The target is a copper chaperone from Gammaproteobacteria: MLFTTTHPITRTMAADIVDAVHQYDPEAIVRAEFAGQNVLIDGDITVAQARAALVQAQCGPVELKDAGVPLHIQGGNTCCGQCS

The starting design is a 94-residue minibinder: SPFAGLNRAIILEALEYAAKAAEAKGSPASYEELIDMFLDFLKNNEGFSDEALSIIRERSLKAIEKMRKKYPNGSEDSILSVIMTAAMRLMRAQ

Predicted starting complex, target first:
């Protein structure tokens, strides 16, 4: 997952992000561009959980740029339309 | 625990040391060099054992490899945050 932050990322901010993300997946990897505004999160964590972690780390408003993996995987149709 | 005394403040100081040492080189540092600079601080300034350093090094390399495989076009400065991630995982596990 790739998020953009409103403010430049400090090393302290990055440590806060890591702490928050590890509450959901202790094996997650966080790659922050120091003095940049990009945060990459790789782990068994949903977009909603990643947003919550970034809020907890007080990153301010963030924008999801790339989810990395589709959150919805469907069979391509609605089963209920034909069976009940 | 070989990680006794490892805390967030020490990790952040070690990151700052590695960043300054890499800048002082006058040439780009490889990710292995960044790891070694980070571990140098832990060994020389905080006295962590060779066992602890070896584990941190192994976990940092695995994390960097995984992240580069998925996202090959990242800044080298961001590698320090991956090293930090690995160290903080070990800090939390003690």

The site spans a target helix, from R11 to H22, and the neighbouring strands carrying I29 to E33, L40 and D42. Binder helix 4 lies along the helix and the strand edge, helix 3 covers target I29 and D42, and helix 1 reaches target R11, A15, D16 and D19. All structures and binding effects here are computed, and only experiments could confirm them. Each round modifies the running best, initially the starting design.

Round 1 combines R8N and M84W, and predicted binding is far weaker. Binder R8 had formed salt bridges with target D16 and D19, while M84 lay against target A14 and A15. The model cannot place the variant reliably. Lost charge pairing and an oversized ring against the target helix are both plausible causes.

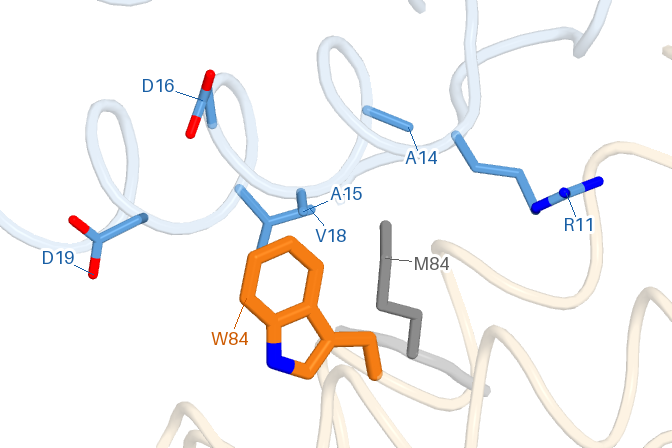
M84W near target A14 and A15, with the old side chain gray, the new one orange and target residues blue. Each close-up shows one of several predicted models, with close polar atoms joined by dashes; a bond that most other predictions lack is treated as absent in the text.

Round 2 puts L12P into helix 1, and predicted affinity falls. Leucine touched target R11 and A15, whereas proline keeps only A15, and binder R8 loses its salt bridge to target D16. Proline lacks a backbone amide hydrogen and probably disturbs the helix.

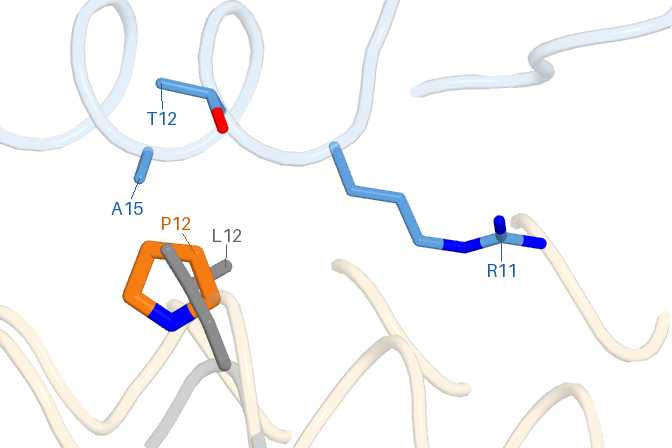
L12P beside target R11, T12 and A15.

In round 3, S78W with S81F comes out behind in the prediction. Binder S81 had hydrogen-bonded to the backbone of target V30 and A32. Phenylalanine rests against these residues but cannot supply the bonds, which may explain the loss. Binder W78 also keeps target R31 while giving up E33.

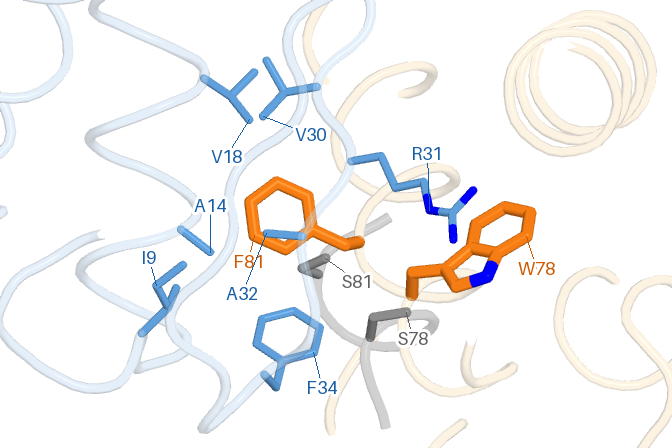
S81F and S78W with target V30, R31, A32 and F34.

Round 4 tries S81R alone, a large predicted loss. No dependable bound arrangement emerges. The likely reason is that a small serine fits against the target's strand edge, where a long, charged arginine has little room.

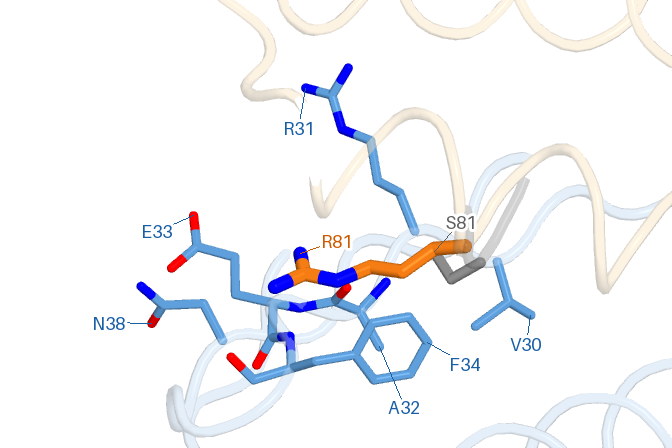
S81R laid onto the earlier design's pose, near target V30 through F34.

Round 5 pairs L80Y with M88W, leaving the design much less likely to bind, by the model. Binder position 80 loses its packing against target F34. At 88, tryptophan leaves target A15 and reaches D19 and H22, while binder R8 loses its salt bridge to D19. New contacts can come at the expense of existing ones.

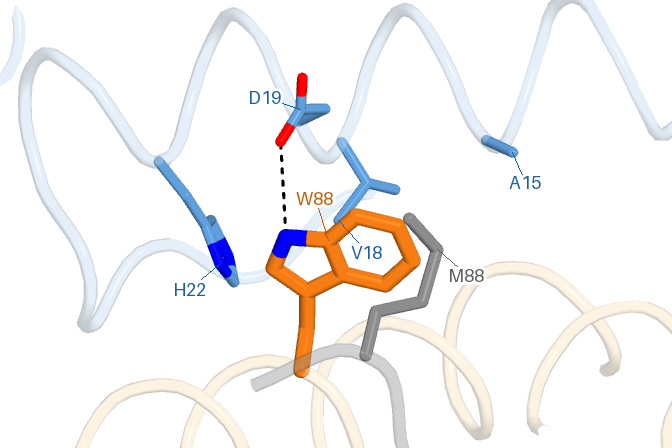
M88W among target A15, V18, D19 and H22.

With A63E and Y71F in round 6, predicted binding is weaker. Binder position 71 still touches target L40, but its hydrogen bonds to target M1 and R31 disappear. Binder E63 stays against target I29, placing a charge beside a hydrophobic side chain. Either change could be responsible.

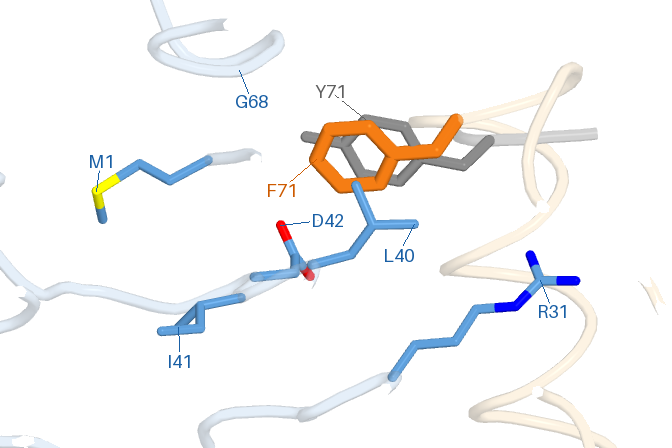
Y71F near target M1, R31 and L40.

Round 7 joins A63E to L80Y, and predicted affinity drops. The two positions keep their target partners, I29 and F34, but binder K66 and M67 lose interactions with target D42, and binder Y71 loses its bond to target M1. Both A63E variants fall behind, which casts suspicion on the glutamate without isolating it.

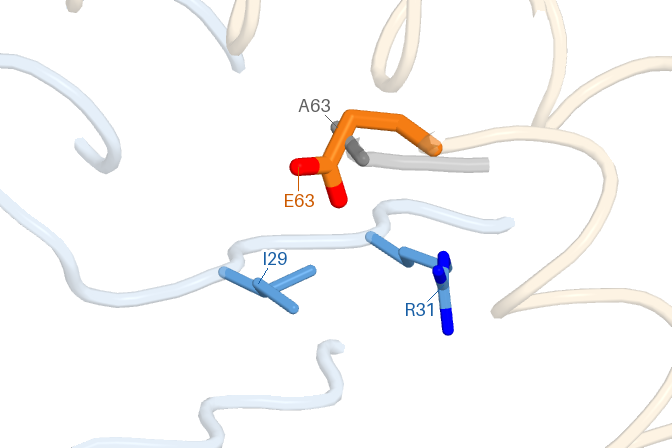
A63E beside target I29 and R31.

Round 8, L15F with M88R, comes out far behind in the prediction. Binder F15 gains packing against target R11, A14 and F34, and R88 forms a salt bridge with target D19. However, methionine's contact with target A15 and V18 is gone, suggesting that a charge pair poorly replaces this hydrophobic cover.

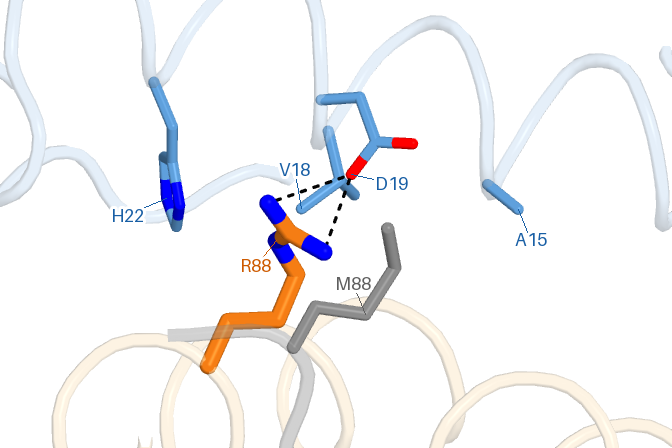
M88R with target A15, V18 and D19.

Round 9 brings R8V and T85S, and predicted binding is about the same. Valine gives up the salt bridges to target D16 and D19. Binder S85 keeps threonine's hydrogen bond to the backbone of target V30 and adds one to A28. A loss and a gain may cancel, or both may matter little. The starting design remains the running best.

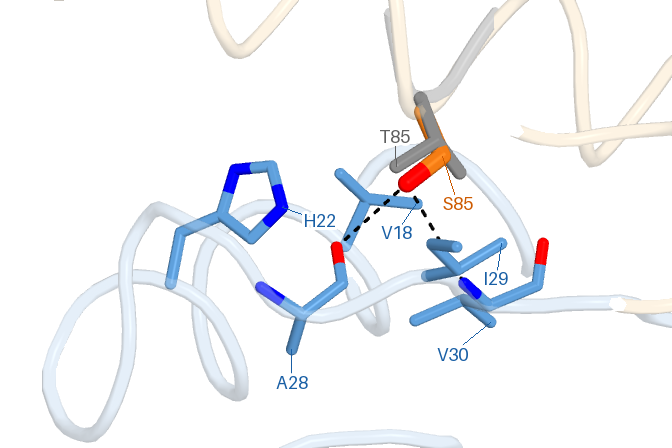
T85S near target V18, A28 and V30.

Round 10 tests T85N alone, and predicted affinity rises. Asparagine retains the contact with target I29 and the bond to the V30 backbone, and adds hydrogen bonds to target H22 and the A28 backbone. Its amide both donates and accepts, which seems to suit this gap between helix and strand. T85N is carried forward.

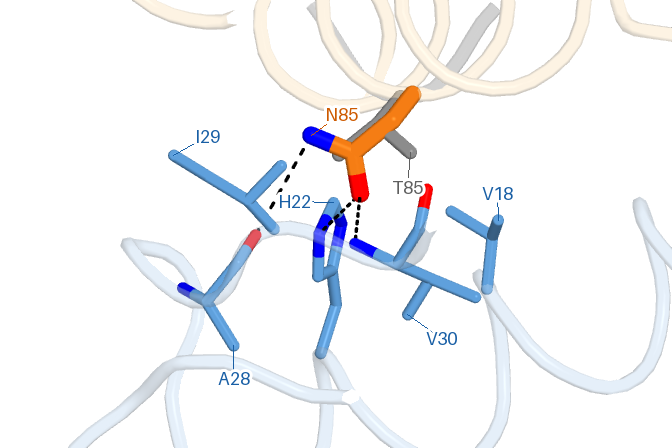
T85N among target H22, A28, I29 and V30.

In round 11, K66R and N73D give a predicted gain. Like lysine, binder R66 lies against target I29 and pairs with D42, but its broader guanidinium group also allows hydrogen bonds to the backbone of target E27 and D42. Binder D73 only grazes target R31. The contacts point toward arginine, though the changes are not tested apart. Both enter the running best.

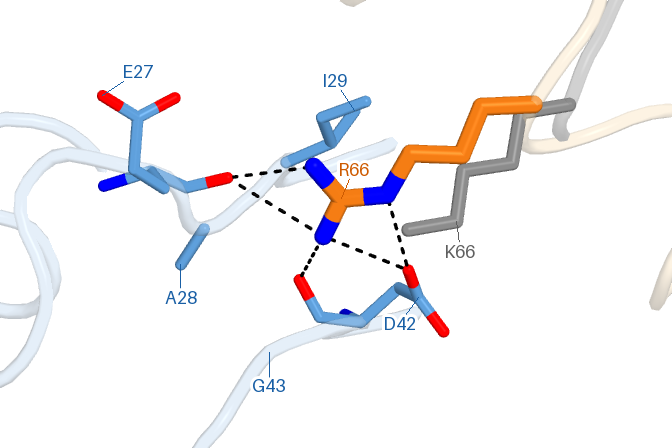
K66R with target E27, I29 and D42.

Round 12 introduces L15A and Y71L, and predicted affinity falls sharply. In the running best, binder Y71 hydrogen-bonds to target D42; leucine loses that bond and sits against target R31 and L40. Binder A15 contacts target R11, while helix 4 loses packing against target F34 and A14. The smaller side chains may let the interface shift.

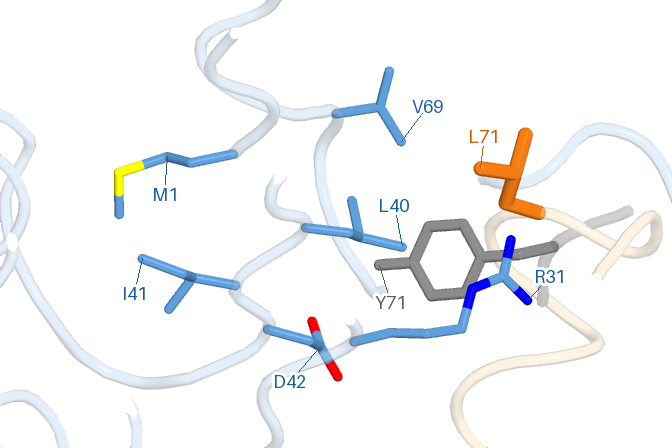
Y71L near target R31, L40 and D42.

Round 13 applies R66K and N85A, and the design is less likely to bind, by the model. Lysine keeps the salt bridge to target D42, and alanine still touches target V18, but both positions lose their hydrogen bonds to the target backbone. This fits the idea that those bonds contributed to the earlier gains.

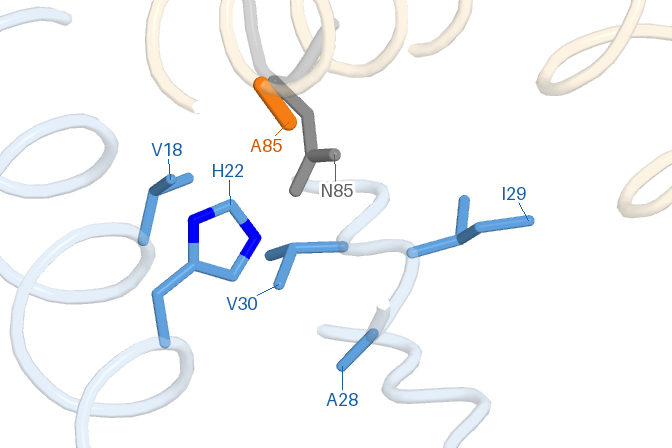
N85A beside target V18, H22, A28 and V30.

G74E, in round 14, leaves predicted affinity essentially unchanged and is not kept. Glycine and glutamate alike only brush target R31 from this binder loop, so the added charge finds no steady partner.

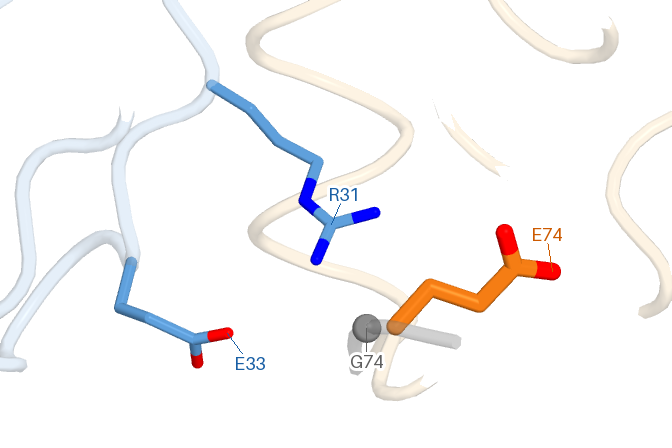
G74E near target R31 and E33.

Round 15 combines R66W and M67N, for a large predicted loss. Tryptophan touches target I29 and D42 without arginine's salt bridge or hydrogen bonds. Asparagine bonds to target R31 but surrenders methionine's packing across I29, R31, L40 and D42. Helix 3 probably needs both its positive charge and its hydrophobic surface.

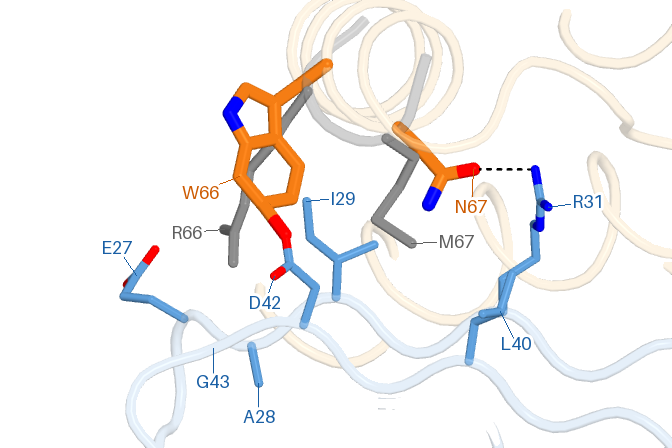
R66W and M67N with target I29, R31, L40 and D42.

In round 16, L15R with M88L comes out level in the prediction, and neither is retained. Leucine covers target A15 and V18 as methionine did, consistent with a need for an aliphatic side chain there. Binder R15 bonds to the backbone of target A32, a benefit perhaps offset by repulsion from target R11.

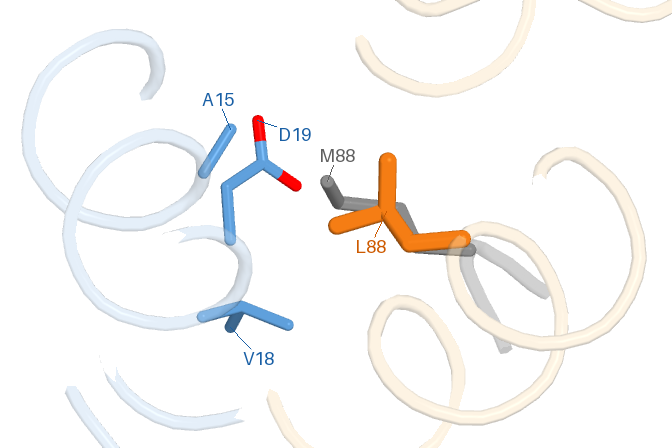
M88L beside target A15, V18 and D19.

Round 17 makes D73E and R89M, with no appreciable change in predicted binding. Binder position 73 stays at the fringe of target R31. Methionine loses the salt bridge to target E27 but lies against E27 and H22, so that charge pair appears replaceable. The running best stands.

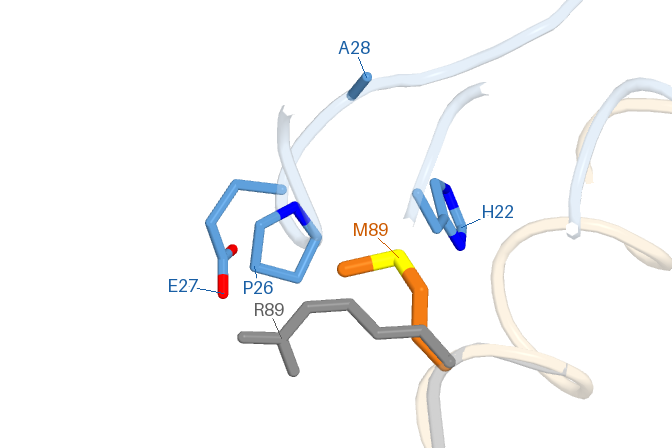
R89M near target H22, P26 and E27.

Round 18 pairs Y31S with G74E and comes out ahead in the prediction, so both are kept. Binder position 31, in helix 2, has no stable target contact before or after, and E74 only skims target R31. Binder Y71 trades its bond to target D42 for bonds to M1 and R31. Since G74E alone was neutral, Y31S seems to matter, alone or in combination, though the contacts do not show why.

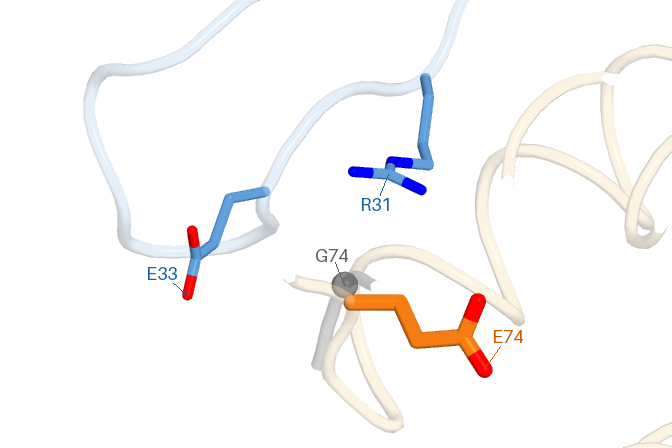
G74E with target R31 and E33.

With R66E and M84W in round 19, predicted binding is far weaker, and the model finds no trustworthy complex. Glutamate would face the acidic target D42 and E27, where arginine had bonded. Tryptophan may again crowd target A14 and A15, but M84W is never tested alone.

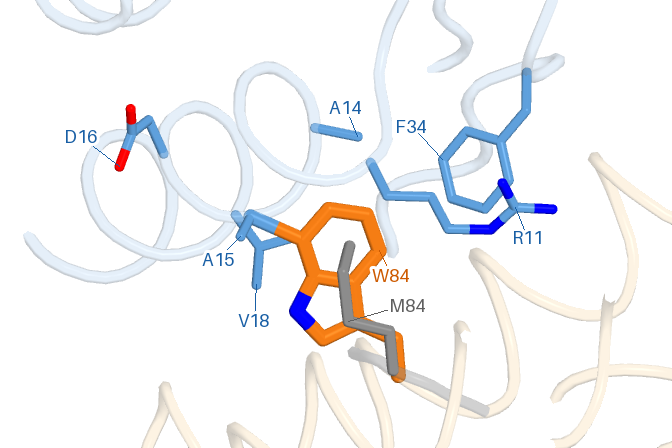
M84W near target A14, A15 and F34.

The best design overall carries Y31S, K66R, N73D, G74E and T85N, and has a confidently modelled interface and much stronger predicted binding than the start: SPFAGLNRAIILEALEYAAKAAEAKGSPASSEELIDMFLDFLKNNEGFSDEALSIIRERSLKAIERMRKKYPDESEDSILSVIMNAAMRLMRAQ

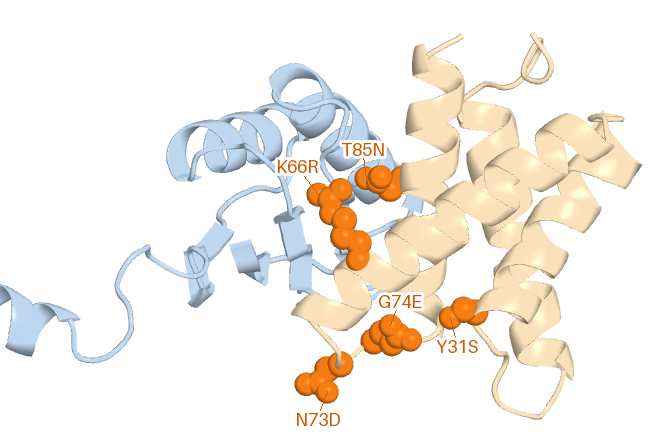
The final complex, with the target pale blue, the binder pale orange and side chains that differ from the start as orange spheres.

Against this target, the predictions favor hydrogen bonds to exposed backbone, surrounded by modestly sized hydrophobic groups. On binder helix 4, that means a small serine at 81 for target A32 and asparagine at 85 for target H22, A28 and V30. Around them, leucine at 80 covers target F34, methionine at 84 covers A14 and A15, and methionine or leucine at 88 covers A15 and V18. On helix 3 and the following loop, the favored set is arginine at 66, alongside K70, facing target D42, methionine at 67 over target I29, and a hydrogen-bonding tyrosine at 71.

Binder positions 73, 74 and 89 appear more tolerant. The predictions disfavor proline at 12 and large side chains at 81. On the less certain evidence of paired changes, they also disfavor tryptophan at 66, 84 or 88, tyrosine at 80, arginine at 88, and glutamate at 63 or 66.